A leucine on one strand of the type 1 fimbrial protein from Atlantibacter subterranea offered a greasy foothold among mostly small or polar neighbours, and the starting binder, a 121-residue nanobody, leaned on it.

Target: MEINIRGNIMKKALMAVAVSAMFATGASLADTNTPATLSITGTVTDSTIPVACGVSLNTASVNLTGMVSSMKNQGQNVSGGTLVSMNVTGGAQCDQLVNNYGLAYKFVGTPDNADGTVLANTATGDTAAAGVGVGVFSVTGSAYSLGAHHNAKDTHGFSLALVKLNGQTATAGNVQSTLTVQLDRL

Starting nanobody: QVQLVESGGGLVQAGGSLRLSCAASGRIFNIFFSGWFRQAPGKEREFVAVVYRNNGGTDYAHSVKGRFTISRDNAKNTVYLQMNSLKPEDTAVYYCAVTLLTRNGEQEWYWGQGTQVTVSS

Computed backbone of the complex, before any changes:
């Protein structure tokens, strides 16, 4: 189960990253739960209460499935992933920041132990999939780099898909991971 | 389930415009992504545009951004794709697609039959 922190920073903006874990539901790759964690970031100013803008996601969790034999490798584009929508919250001041290119999303999480470009599988034990991670993609299937900025005016969603890790042998099993969507002021 | 009925395709000269419509019926209250995809002969189906129910936001493929506009009429449960400044490379079968939100984060995709758009030089 994932603890979801919605996008309300009530006071001085402090970059807050909340990571929530979600329990995997199955013993195979086909039954993998991949948590999505809403995170709120803010800014601190010298003499004013910072504008408290946040991120809203359409879901707190997603389930991904994949077959090892047909799975793409990290670094490849992947179409047909699970779509997640996102938007900035916080009212008219935050809407104005979005429209002026003042806010960007950033995808953060534990990186994989191969190329470090996708989310690690944090499931443990005998039933955990090996050599598999969770990729974050544009809605068109272009791979996103963890930690890169995506302007909130131009980006309203992303997709998630399971991928094979480069240089490793992928095995079937469960996958558990956590994604944090940060909001950065530019 | 969900049924999708597309209309508005046809033959048009380069530089012209078309408006595609996709009317949804059935169990439509669970729809949270509505969009358009296209497939040219011999190519994979590609994303064109999406509109999100929860925030009204839109996203476009790079090749159509600025020329195509997706919109939604919630009263009619209809999604439109306004296609302006059409190019021969826009020739394809255009598919309306929707996804239904499930409580555990799984998505079910439903597709229309497709409507042909042909852009002549």

All structures and binding effects came from computation, not measurement. Numbering ran sequentially along each chain, rather than by an antibody scheme.

That leucine, the target's Leu83, met the binder's Phe33, Gln107 and Trp109. To one side, CDR2 and the adjoining framework covered the target's Ser85, Val139 and His156; to the other, CDR3 reached its Asn63. Each variant was compared with the parent sequence, the best design up to that point.

The first variant combined F33L and T58N. The binder's Phe33, in CDR1, lay against the target's Leu83, Val84 and Ser85, while its Thr58, in CDR2, made a backbone hydrogen bond to the target's His156. Next to the parent sequence, this variant was predicted to bind worse. No reliable pose emerged; losing the ring may have mattered, but the edits were not separated.

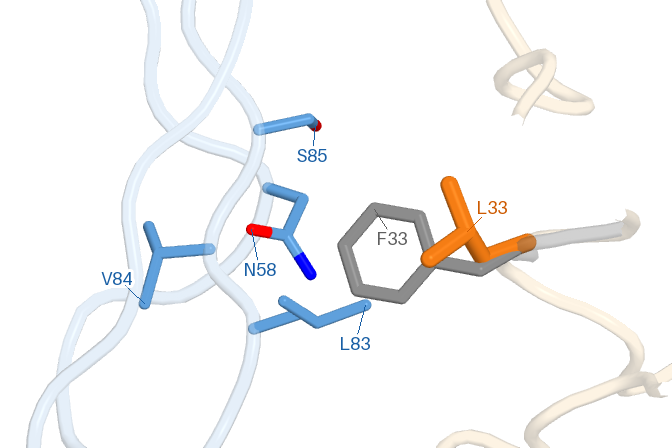
F33L laid onto the parent's pose near Leu83, Val84 and Ser85, with the old side chain gray, the new one orange and target residues blue. The close-ups each come from a single predicted structure, whose polar contacts are dashed; a bond that most other predictions lack is treated as absent in the text.

F29D and E106R came next. Phe29 in CDR1 had no consistent contact, and Glu106 in CDR3 rested on the target's Asn63. Together they left the predicted interaction about where it was, and neither was kept. Asp29 also lacked a steady partner, while Arg106 only grazed Asn63.

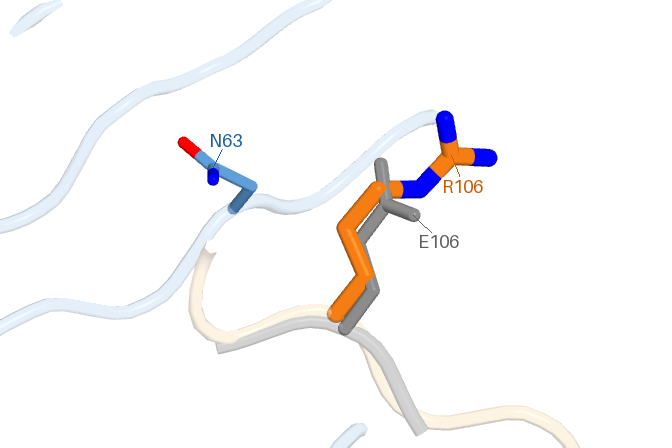
E106R beside the target's Asn63.

E106R was then tried alone, reversing the charge beside the target's Asn63. Once it was introduced, the modelled interaction weakened. There was no dependable pose, and the contacts did not explain the difference from the paired edits.

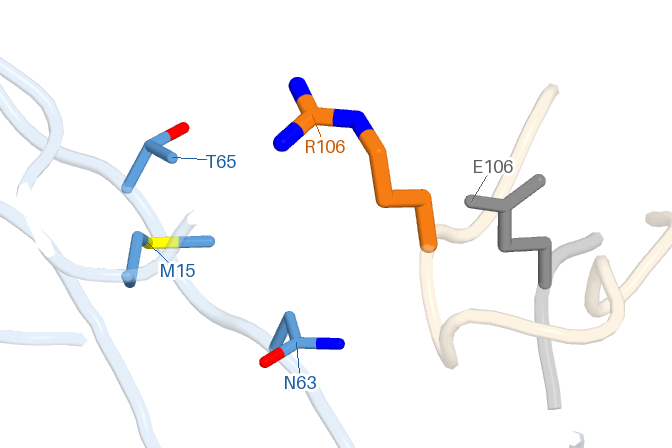
E106R with the target's Met15, Asn63 and Thr65.

Y52K and N55D put charges into CDR2, where Tyr52 covered the target's Ser85, His156 and Gly157, and Asn55 hydrogen-bonded to its Asn87. This variant was predicted to bind less well than the parent sequence. Its placement was uncertain, but a flexible lysine would plausibly be a poor substitute for a flat ring.

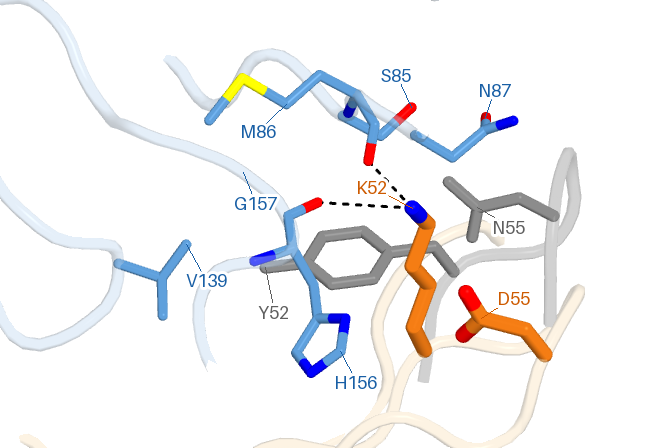
Y52K and N55D near the target's Ser85, Asn87 and His156.

N54S shortened a CDR2 residue that hydrogen-bonded to the target's Ser85. The edit weakened the computed interaction and left no convincing pose. Serine may have been too short to make the same bond.

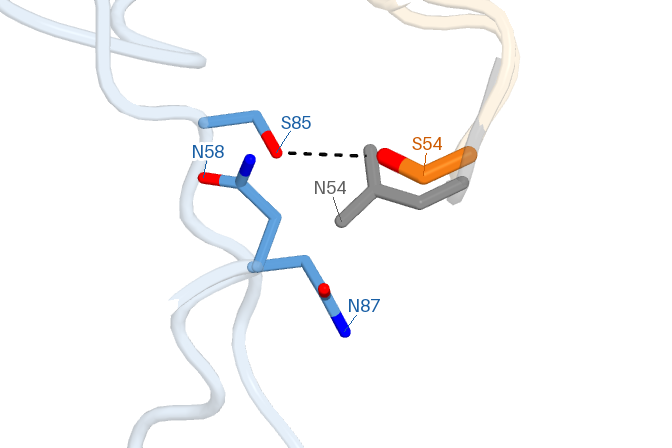
N54S with the target's Asn58, Ser85 and Asn87.

F33S and W109L removed aromatic rings from CDR1 and CDR3, both of which pressed on the target's Leu83. With these edits in place, predicted binding fell. The binder found no secure orientation, perhaps because the smaller side chains left that leucine poorly covered.

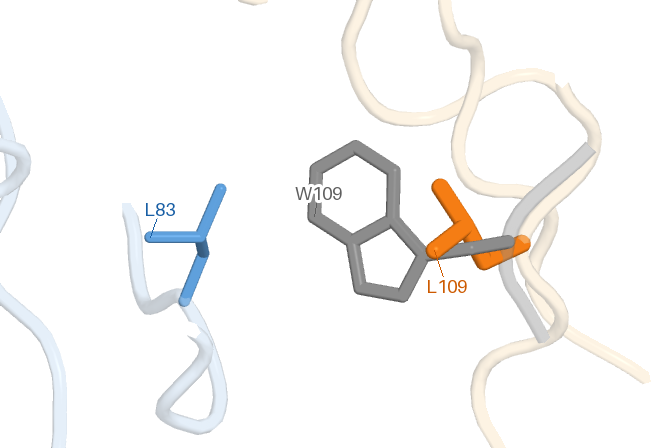
W109L laid onto the parent's pose at the target's Leu83.

N104D and W109Y changed CDR3, where the backbone of Asn104 bonded to the target's Asn63 and Trp109 met its Leu83. Against the parent sequence, the variant was expected to bind worse. Without a trustworthy pose, I could not choose between the added charge and the smaller ring as the cause.

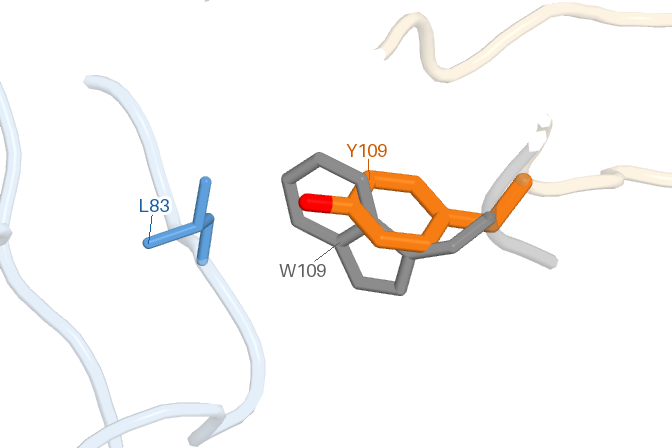
W109Y laid onto the parent's pose at the target's Leu83.

Y52W enlarged the ring lying over the target's Ser85, His156 and Gly157. The thing to know about this edit was that it greatly strengthened the predicted interaction, so it entered the parent sequence. Trp52 kept those partners and also reached the target's Leu83 and Val139, suggesting that the broad indole bridged two hydrophobic spots that tyrosine could not. The binder's Phe32 joined in on Leu83, although its Phe33 let go of Val84 and Ser85, and its Asn55 lost the hydrogen bond to Asn87.

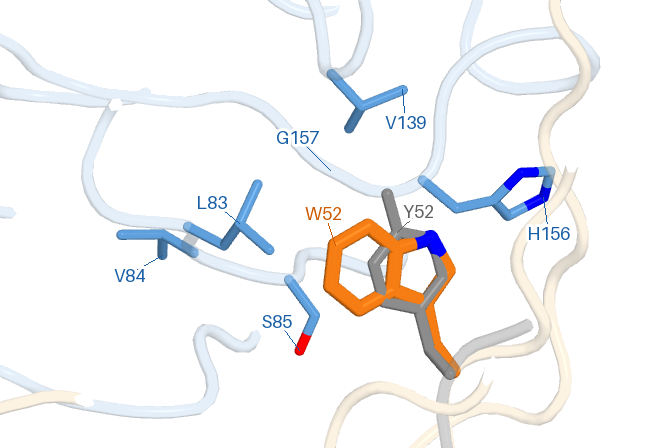
Y52W among the target's Leu83, Ser85, Val139 and His156.

W52Y and N55Y reversed that edit and replaced Asn55, which now touched the target's Asn87 and bonded to its Met86 backbone. Once both were introduced, the modelled interaction weakened sharply, with no reliable pose. Giving up the indole probably accounted for much of this, leaving the effect of Tyr55 unclear.

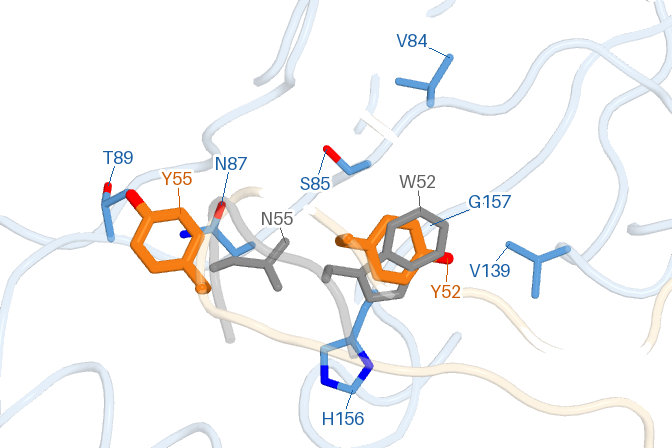
W52Y and N55Y near the target's Ser85, Asn87 and Val139.

N55S and G105L trimmed that same asparagine and added a side chain in CDR3, where Gly105 merely brushed the target's Asn63. This variant was predicted to bind better than the parent sequence, and both edits were carried forward. Ser55 still touched Asn87. Leu105 settled against the target's Ser61, Val62 and Asn63, forming a backbone-to-backbone hydrogen bond with the last. The binder's Leu101 also gained the target's Thr59 and Val62, and its Gln107 bonded to the Gly81 backbone. Meanwhile Gln107 stopped packing against Leu83, Asn54 lost its bond to Ser85, and the binder's Lys65 lost a salt bridge to Asp154. I suspected that better seating of CDR3 along the strand outweighed these losses, though neither edit was tested alone.

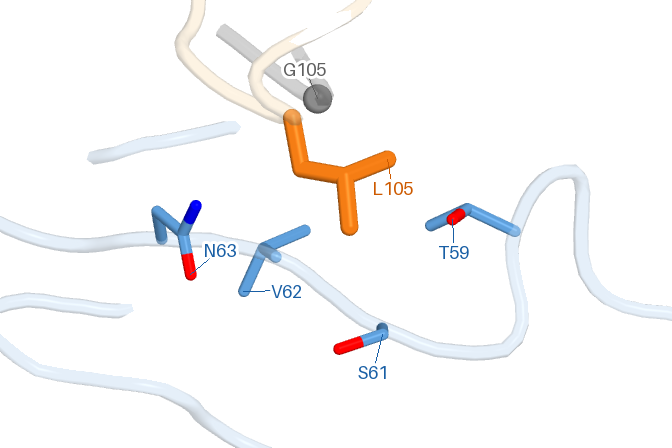
G105L beside the target's Thr59, Ser61, Val62 and Asn63.

N104D returned alongside Q107T. Asn104 still held the target's Asn63 through its backbone, while Gln107 lay on the target's Thr82 and bonded to the backbone at Gly81 and Leu83. The pair greatly weakened the computed interaction. Asp104 preserved its bond, but Thr107 retained only the contact with Thr82, and the binder's Leu101 left Val62. The return of the salt bridge to Asp154 evidently did not compensate.

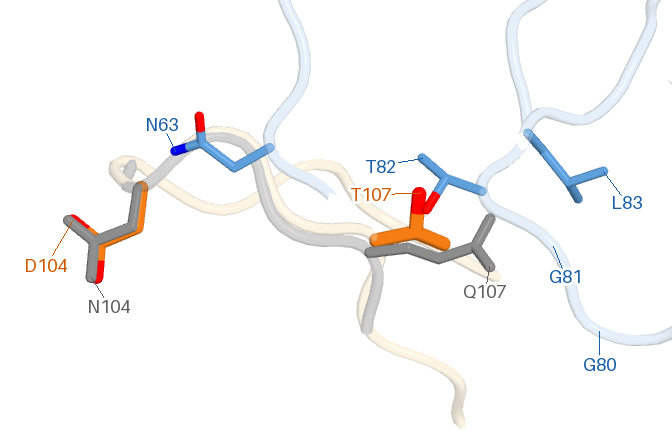
Q107T and N104D with the target's Asn63, Gly81, Thr82 and Leu83.

Q107T alone probed the glutamine's hold on the target's Gly81, Thr82 and Leu83. With this edit, predicted binding dropped steeply, so it was sufficient for a large loss. Thr107 kept Thr82 and the Leu83 bond but missed Gly81, and the binder's Leu101 again left Val62. Glutamine's longer reach probably helped anchor the loop.

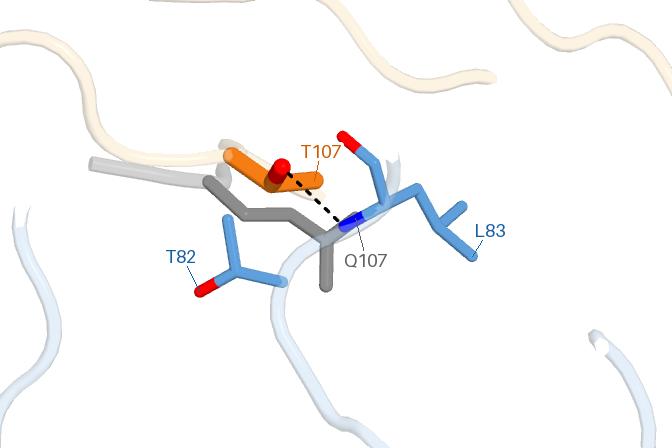
Q107T by the target's Thr82 and Leu83, with the parent laid onto the variant's pose.

F33I exchanged a ring on the target's Leu83 for a branched hydrophobe. Beside the parent sequence, this variant was predicted to bind far worse. Ile33 still touched Leu83, but the pose shifted: despite some new contacts, the binder's Leu101 lost Thr59 and Val62, and its Asn104 lost Asn63. The ring seemed to set how the whole nanobody sat.

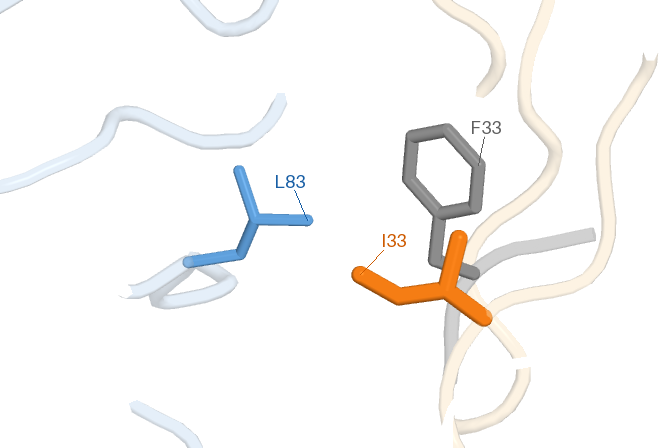
F33I against the target's Leu83.

W52L put a smaller hydrophobe where the indole spanned the target's Leu83, Ser85, Val139, His156 and Gly157. The edit severely weakened the modelled interaction. Leu52 reached only Ser85 and His156; the binder's Phe47 also lost Val139, and its Asp59 a hydrogen bond to His156. Hydrophobicity without breadth was apparently not enough.

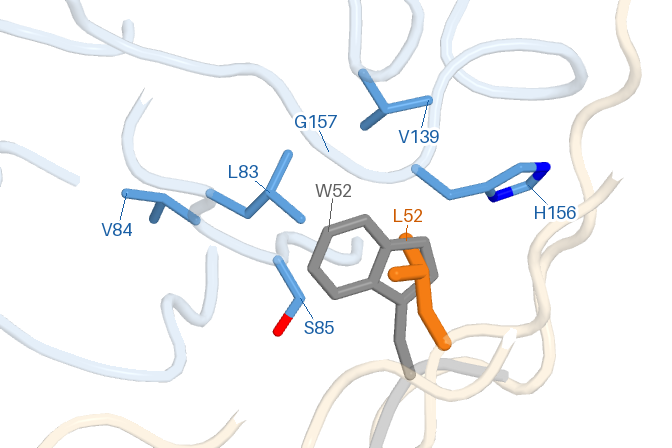
W52L among the target's Leu83, Ser85, Val139 and His156.

E106R was revisited now that Glu106 only skimmed the target's Asn63 and Thr65. Once it was introduced, the predicted interaction persisted essentially unaltered, and the parent sequence stood. Arg106 rested on Asn63 to no evident benefit. Arginine had not helped in any background, suggesting that this neutral, polar spot offered little to a positive charge.

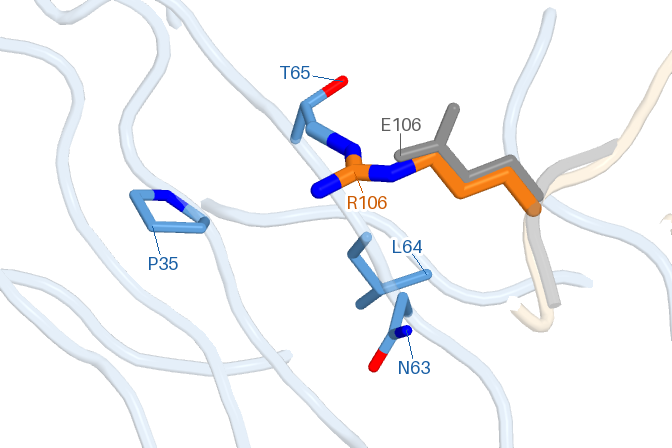
E106R near the target's Asn63, Leu64 and Thr65.

F32I replaced a CDR1 ring that touched the target's Asn58 and Leu83. This variant was expected to bind worse than the parent sequence. Ile32 kept Leu83 but not Asn58, and the binder's Phe47 and Asp59 suffered the same losses as with W52L. The ring's extra reach may have steadied the wider interface.

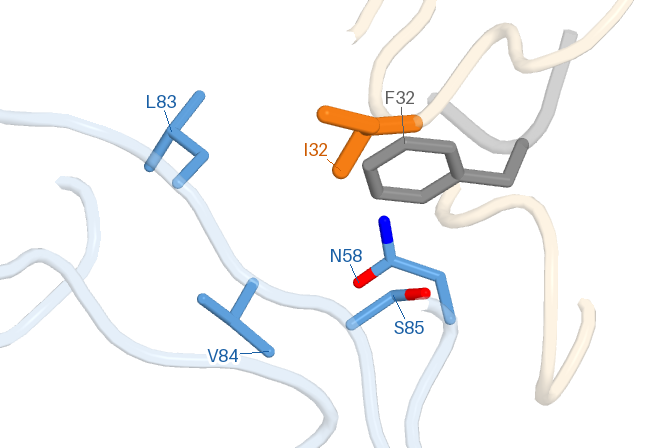
F32I with the target's Asn58, Leu83, Val84 and Ser85.

The best design overall carried Y52W, N55S and G105L, and was predicted to bind far better than the starting nanobody, with a confidently modelled interface.

Final nanobody: QVQLVESGGGLVQAGGSLRLSCAASGRIFNIFFSGWFRQAPGKEREFVAVVWRNSGGTDYAHSVKGRFTISRDNAKNTVYLQMNSLKPEDTAVYYCAVTLLTRNLEQEWYWGQGTQVTVSS

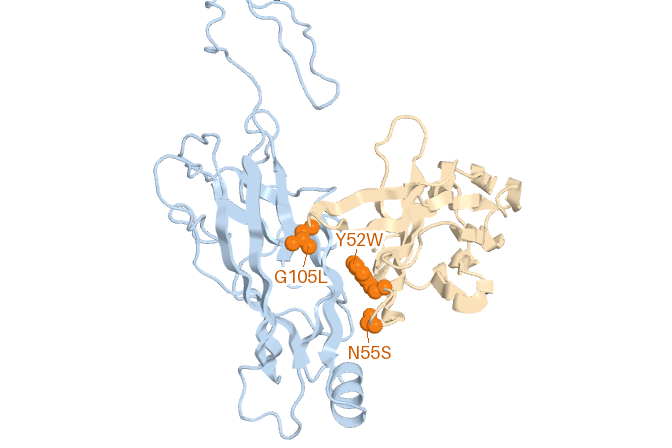
The final complex, with the target pale blue, the binder pale orange and the side chains that differ from the start as orange spheres.

The predictions favored aromatic cover around the target's Leu83: phenylalanines at binder positions 32 and 33, tryptophan at 52 bridging to Val139, and probably tryptophan at 109, which was never edited alone. They also favored a long hydrogen-bonding side chain, Gln107, against the target's backbone at Gly81 and Leu83. The binder's Leu101 and Leu105 covered the target's Val62, with Leu105 and a small Ser55 supported only as a pair. Its Phe47 on Val139 and Asp59 at His156 belonged to the best interface but went untested. The edits to avoid were those that shrank the rings or shortened Gln107 or, in the starting design, Asn54, and none of the variants that introduced a new charge improved predicted binding.